Side-chain replacements in a minibinder against SSCRP from Trichoderma

The target is the SSCRP protein from Trichoderma, and the binder is a 69-residue minibinder.

Target sequence (SSCRP): MLYGAASAAPLEGRSICLANFVGTNSEGGGGPGQAPLTYNDFGITITGGGKKFHHKMTEDADNGLFHRGVKGEKIGSKNGVKIHANWNYANNSWLGCYVKRNGHKYIGRVKSPEIHIGTVTVTEDHCTVHFPC

Starting binder sequence, the first reference: MDFDDITPEDLEKAKESVKGMSREQVKEEKSAARKARRKIAADLTEDNEKTYRFLATLLIALSEALKEM

The predicted pose of the binder on its target:
Amino acid sequence: MLYGAASAAPLEGRSICLANFVGTNSEGGGGPGQAPLTYNDFGITITGGGKKFHHKMTEDADNGLFHRGVKGEKIGSKNGVKIHANWNYANNSWLGCYVKRNGHKYIGRVKSPEIHIGTVTVTEDHCTVHFPC
Amino acid sequence: MDFDDITPEDLEKAKESVKGMSREQVKEEKSAARKARRKIAADLTEDNEKTYRFLATLLIALSEALKEM
Repeated sequence: MLYGAASAAPLEGRSICLANFVGTNSEGGGGPGQAPLTYNDFGITITGGGKKFHHKMTEDADNGLFHRGVKGEKIGSKNGVKIHANWNYANNSWLGCYVKRNGHKYIGRVKSPEIHIGTVTVTEDHCTVHFPC
Repeated sequence: MDFDDITPEDLEKAKESVKGMSREQVKEEKSAARKARRKIAADLTEDNEKTYRFLATLLIALSEALKEM
């Protein structure tokens, strides 16, 4: 019995990589006459190429602009990529993200932010990019 | 995730931030922070560990505040 290998060859060398940018804002405290505590955390995960790549971007931030190169070997790809994302501190959400690979730009999709409202708030937003590995 | 990663500087900021809260406000804030931390702990990742530490720091500060009331 053939598992489809003889009747349907897989696409040569190409799989779909997913880049997921995560940004969070947390706020709490703020008694009378006191400033609330606020914290931000940023990360990027790339999967789909047979390897998981993760990087904390909090220290890479340039006023909400994130960009860096990622070597292909880190993501299970022959080619490296450049990742880009832009965070809006006023709204605690992504403005956009994209991946550049071999001169091609793959535009990301910003998801609706997840917000937990109370006297302690946590906002989390994702921006995802699909691109060929 | 290691709860022991809370810094004295962050704890002092949290203590200052909650200063002047009433007993009722502290209890409400504590309840909210515990709920948020429980949600984070259910799916703790490298992307939310800082949030977890922040909530832990806030809870310690609030507990200290209640102790002094």

All structures, contacts and outcomes below are computed estimates of interface quality, and no experiment stands behind them.

The first mutant carries E46S. Glu46 lies in the binder loop before helix 3, where its side chain hydrogen-bonds to target His54 and rests against it. The mutant underperforms the reference in silico, so Glu46 stays. The model does not settle on a binding arrangement for Ser46, and its contacts cannot be read. A likely reason is length: serine is polar but much shorter than glutamate, and may not reach His54.

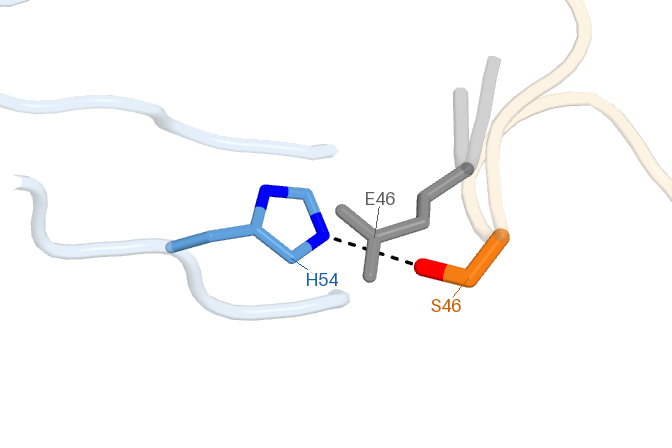
Close-up of E46S, with the old side chain in gray, the new one in orange and target residue His54 in blue. Here and below, any dashes link polar atoms that lie close in one sampled model; the discussion ignores those that don't recur across predictions.

The next mutant tests E46Q at the same loop position, again starting from Glu46 and its hydrogen bond to target His54. Predicted affinity is essentially unchanged, and the reference is kept. Gln46 preserves both the hydrogen bond and the contact with His54, while its backbone gains a hydrogen bond to target Lys56. Glutamine is close to glutamate in size but uncharged, which suggests that reach and polarity matter more here than the negative charge.

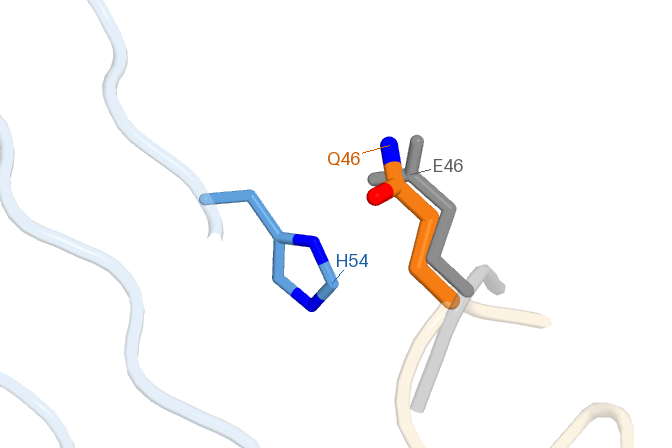
Close-up of E46Q, with target residue His54.

A14Y places a large aromatic ring on helix 1, where the small Ala14 only grazes target Leu37. The modelled interaction gets weaker, and Ala14 remains in the reference. No reliable placement emerges for Tyr14, so there are no new contacts to compare. Tyrosine is far bulkier than alanine, and the space beside Leu37 is probably too tight for it.

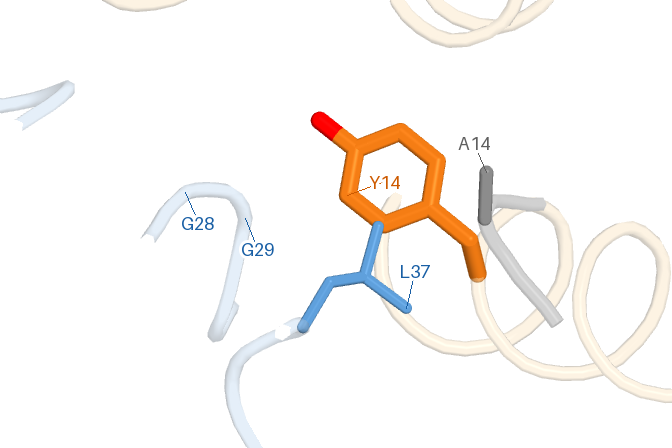
Close-up of A14Y, the mutant laid onto the earlier design's pose, with target residues Gly28, Gly29 and Leu37.

In the K50Y mutant, the replacement sits on binder helix 3. Lys50 lies against target Asp41, an oppositely charged neighbor. The mutant performs about as well as the reference in silico, and Lys50 is retained. Tyr50 touches target Tyr39, Asp41 and Lys56, a wider set than lysine reaches. The added aromatic surface evidently brings no predicted benefit, and the contacts alone do not explain why.

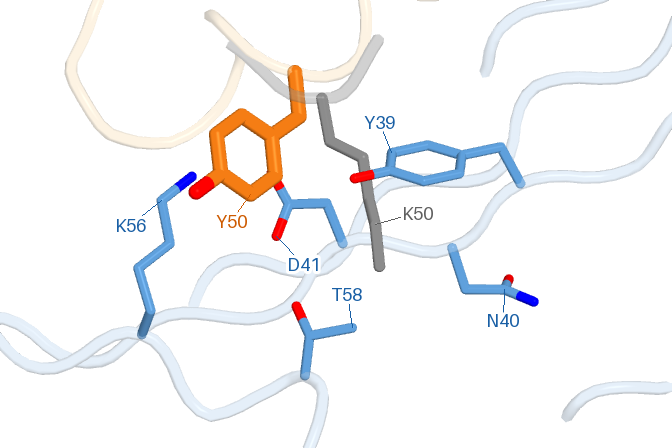
Close-up of K50Y, with target residues Tyr39, Asn40, Asp41, Lys56 and Thr58.

K19L changes a loop residue that follows helix 1. Lys19 has a single target neighbor, Gln34, which it touches without a recorded hydrogen bond. The replacement leaves predicted affinity level, and the reference does not change. Leu19 keeps the same contact with Gln34 and adds none. The positive charge of lysine therefore appears to contribute little here.

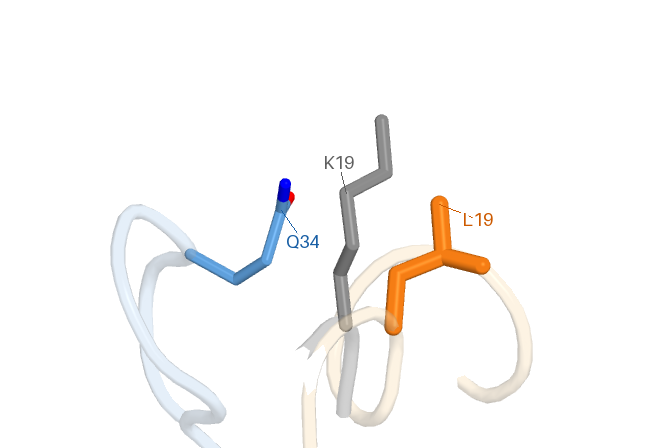
Close-up of K19L, with target residue Gln34.

L58D puts a negative charge on helix 3 in place of a greasy side chain. Leu58 sits at the margin of the contact, lightly touching target Gly28, Gly29, Leu37 and Val120. Predicted affinity falls sharply, and Leu58 is kept. The mutant yields no dependable pose from which to list contacts. The probable cause is polarity, since aspartate's charge is poorly suited to a place beside Leu37 and Val120.

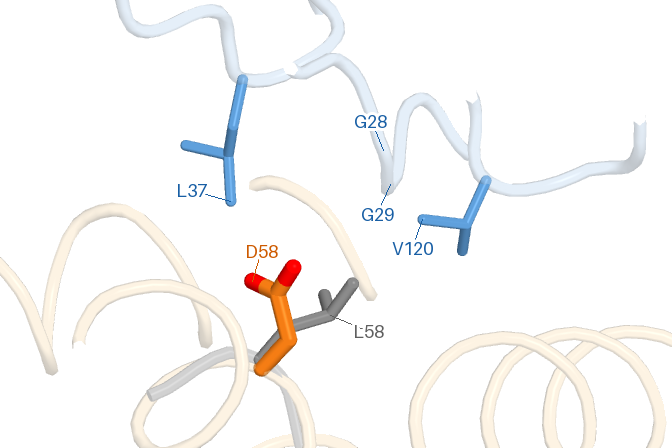
Close-up of L58D, the mutant laid onto the earlier design's pose, with target residues Gly28, Gly29, Leu37 and Val120.

T51L exchanges a small, partly polar residue on helix 3 for a larger hydrophobic one. Thr51 contacts only target Val122. The mutant outperforms the reference by a wide margin in silico and becomes the new reference. Leu51 covers target Thr24, Tyr39 and Val122, and its backbone hydrogen-bonds to Tyr39. Nearby, binder Phe54 gains contact with target Thr38, while Lys50 loses Asp41. The larger nonpolar side chain likely fills this patch better than threonine does.

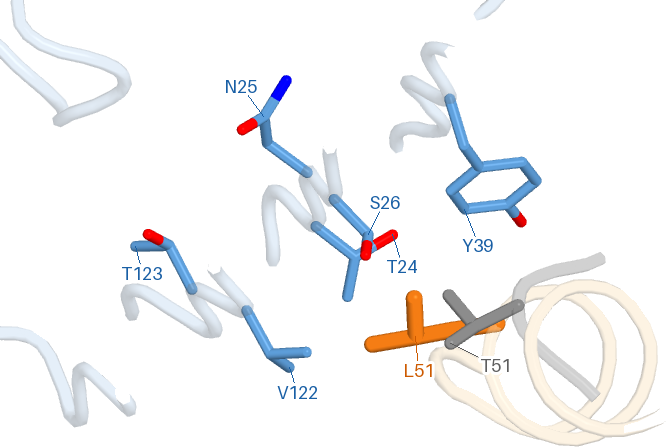
Close-up of T51L, with target residues Thr24, Asn25, Ser26, Tyr39, Val122 and Thr123.

With Leu51 in place, the next mutant carries E29L on helix 2. The side chain of Glu29 hydrogen-bonds to the backbone of target Gly29 and to Thr119, and it also lies against Thr119 and Val120. The result is a large predicted loss, and Glu29 stays. Leu29 has no trustworthy modelled position. Leucine's side chain cannot form hydrogen bonds, so losing those to Gly29 and Thr119 is a plausible cause.

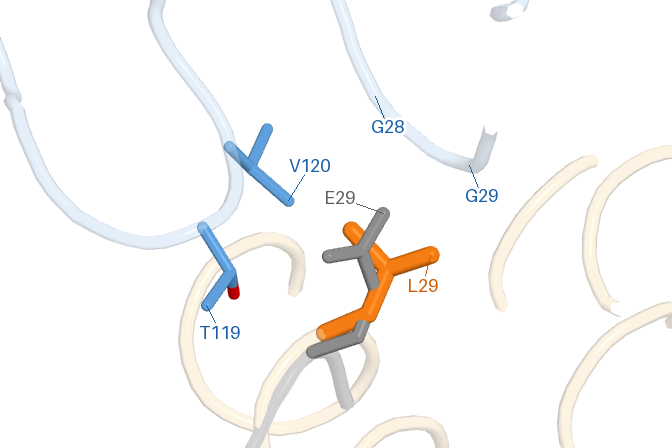
Close-up of E29L, the mutant laid onto the earlier design's pose, with target residues Gly28, Gly29, Thr119 and Val120.

N48D alters the loop just ahead of helix 3, where Asn48 hydrogen-bonds to target Glu124. In silico the mutant underperforms, and the reference keeps Asn48. Asp48 holds no steady contact with the target. Elsewhere, binder Leu51 loses Thr24 and Val122, and Leu55 loses Val122. Repulsion between two negative side chains, Asp48 and Glu124, probably accounts for at least part of this.

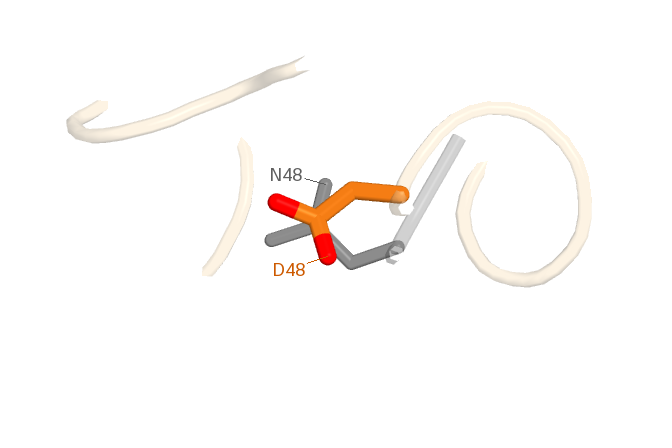
Close-up of N48D, the old binder laid onto the new pose, with no target residue close enough to be drawn.

L51N returns to position 51 with a polar side chain. In the current reference, Leu51 covers target Thr24, Tyr39 and Val122, and its backbone hydrogen-bonds to Tyr39. The modelled interaction becomes far weaker, so Leu51 is retained. Asn51 hydrogen-bonds to target Ser26 instead, and Phe54 loses Thr38 and Tyr39. Binder Ala32 and Lys35 now touch target Ile117, and Lys39 touches Ile115. One new hydrogen bond apparently does not repay the lost hydrophobic cover.

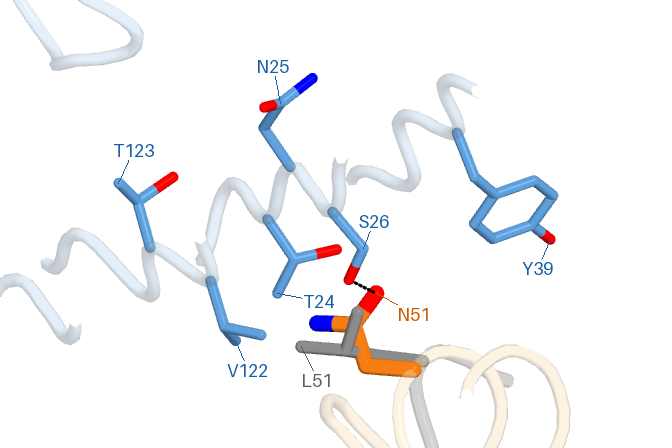
Close-up of L51N, with target residues Thr24, Asn25, Ser26, Tyr39, Val122 and Thr123.

N48R revisits the loop residue that hydrogen-bonds to target Glu124, this time with a long, positively charged side chain. Predicted affinity falls again, and Asn48 remains. Arg48 does form a salt bridge with Glu124; binder Glu49 gains one with Lys56, and Glu28 touches Thr119. Against these gains, Leu51 loses Thr24 and Leu55 loses Val122. A favorable charge pair is thus not enough here, perhaps because the larger side chain disturbs the neighboring hydrophobic contacts.

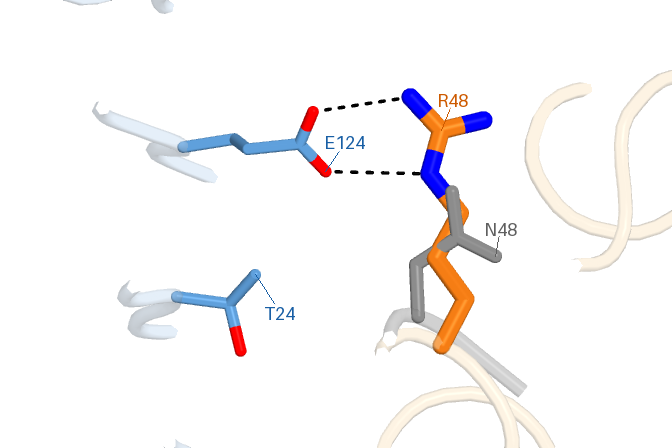
Close-up of N48R, with target residues Thr24 and Glu124.

S17Y enlarges a residue on helix 1 that meets the target's glycine-rich loop. Ser17 exchanges backbone hydrogen bonds with target Gly30 and Gly31, its side chain hydrogen-bonds to the backbone of Gly30 and Ala35, and it touches Leu37. The predicted loss is large, and Ser17 is kept. No pose for Tyr17 is firm enough to describe. Tyrosine also has a hydroxyl group, so its bulk is the likelier problem.

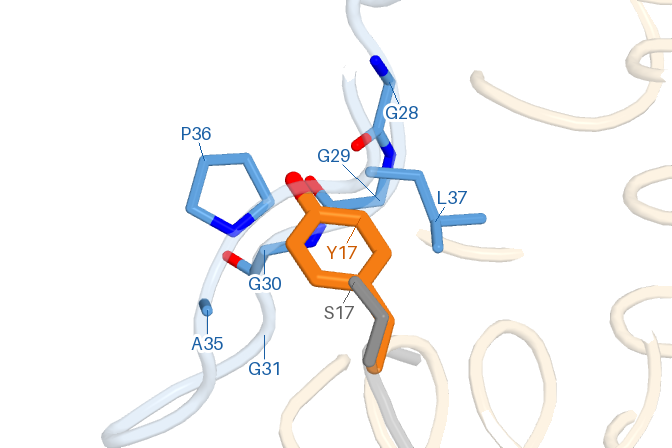
Close-up of S17Y, the mutant laid onto the earlier design's pose, with target residues Gly28, Gly29, Gly30, Gly31, Ala35, Pro36 and Leu37.

E29Q swaps the helix 2 glutamate for its uncharged counterpart of similar size. Glu29 hydrogen-bonds to the backbone of target Gly29 and to Thr119, and lies against Thr119 and Val120. Predicted affinity rises plainly, and the mutant becomes the reference. The side chain of Gln29 hydrogen-bonds to the backbone of both Gly29 and Thr119, and it touches Gly28, Thr119 and Val120. Glutamate's charge has no recorded partner here, so a neutral side chain that still hydrogen-bonds may suit the site better.

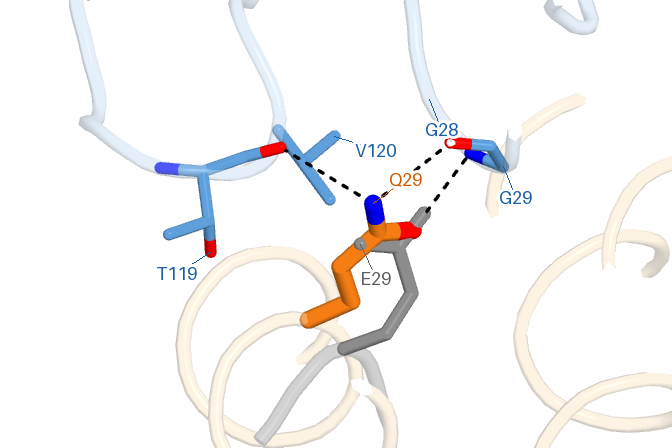
Close-up of E29Q, with target residues Gly28, Gly29, Thr119 and Val120.

K50G removes the side chain at position 50 on helix 3. In the reference with Leu51 and Gln29, Lys50 rests on target Tyr39 and has the like-charged Lys56 close by. The replacement brings a clear predicted gain and is carried forward. Gly50 has only marginal contact with Tyr39, while the backbone of Leu51 gains a hydrogen bond to that residue. Relief from the nearby positive charge may help, though K50Y also removed that charge, in an earlier reference, without a gain.

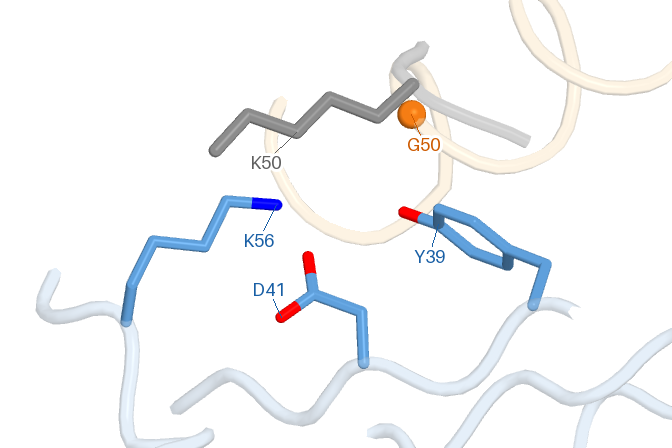
Close-up of K50G, with target residues Tyr39, Asp41 and Lys56.

D47H concerns the loop before helix 3. Asp47 touches target Val22 and Gly43 and hydrogen-bonds to Thr45 and His54. The mutant matches the reference in silico without surpassing it, so Asp47 stays. His47 loses both hydrogen bonds but lies against Val22, Gly43, Ile44 and Thr45. The broader contact may offset the missing hydrogen bonds.

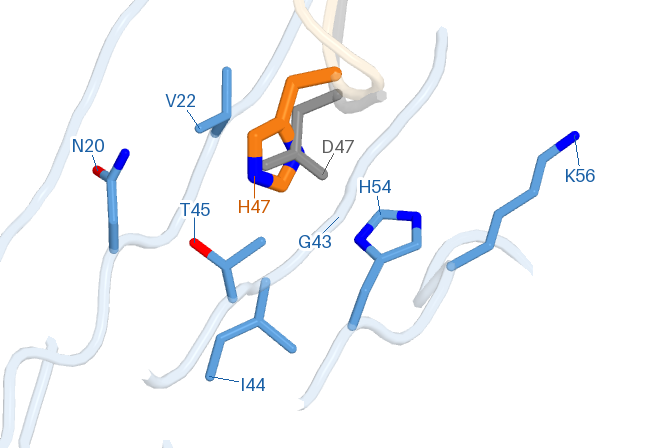
Close-up of D47H, with target residues Asn20, Val22, Gly43, Ile44, Thr45, His54 and Lys56.

D47Y places a larger aromatic residue at the same point, again replacing Asp47 and its hydrogen bonds to target Thr45 and His54. This mutant underperforms in silico, and the reference stands. Tyr47 hydrogen-bonds to Asn20 and touches Val22, Thr45 and His126, but gives up Gly43 and both original hydrogen bonds. Histidine gives up those bonds too without a predicted loss, so tyrosine's greater size may be what counts against it.

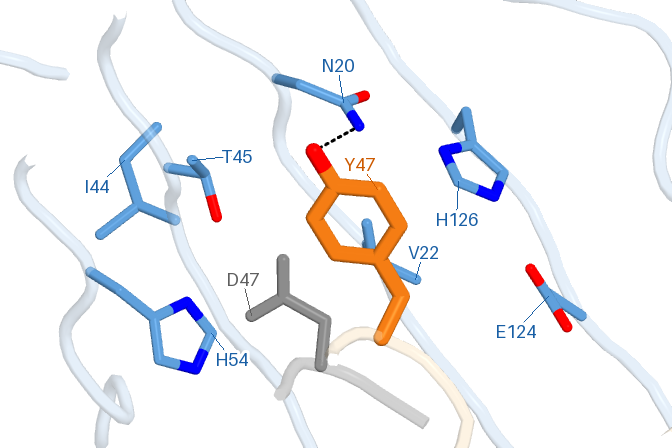
Close-up of D47Y, with target residues Asn20, Val22, Ile44, Thr45, His54, Glu124 and His126.

The best design overall is therefore the reference carrying T51L, E29Q and K50G, which is predicted to be far better than the starting binder.

Final binder sequence: MDFDDITPEDLEKAKESVKGMSREQVKEQKSAARKARRKIAADLTEDNEGLYRFLATLLIALSEALKEM

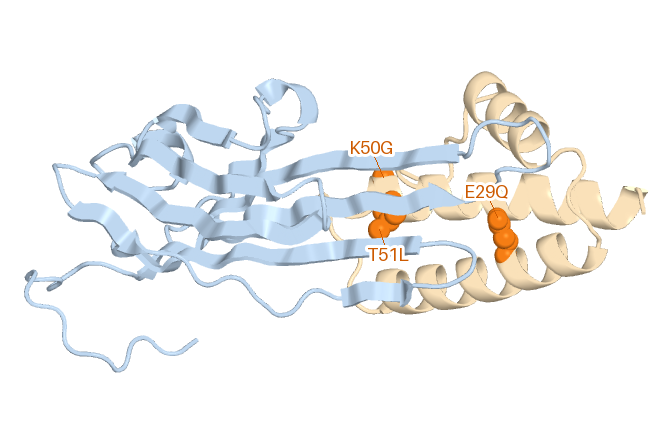
The whole final complex, with the target in pale blue, the binder in pale orange, and the side chains that differ from the start shown as orange spheres.

Taken together, the predictions favor a binder that sets a hydrophobic face of helix 3 against target Leu37, Tyr39, Val120 and Val122. Position 51 calls for a mid-sized nonpolar residue: leucine is strongly preferred to both threonine and asparagine. Phe54, Leu55 and Leu58 complete this face; of these only Leu58 was replaced, and a negative charge there is heavily penalized. On helix 2, position 29 needs a side chain that can hydrogen-bond to Gly29 and Thr119, with neutral glutamine favored over glutamate and leucine strongly disfavored. On helix 1, positions 14 and 17 should stay small, since tyrosine is predicted to weaken the interaction at each.

The loop before helix 3 favors polar side chains of moderate size. Position 46 accepts glutamate or glutamine facing His54, but not serine. Position 47 tolerates aspartate or histidine, but not tyrosine. At position 48, asparagine facing Glu124 is preferred to either charged replacement, even the arginine that pairs with it. Glycine is favored over lysine at position 50, although tyrosine was only compared in an earlier reference, and position 19 appears indifferent to lysine or leucine. The main things to avoid are charge against the hydrophobic patch, bulk near the glycine-rich loop, and new polar contacts bought at the expense of Leu51 and its neighbors.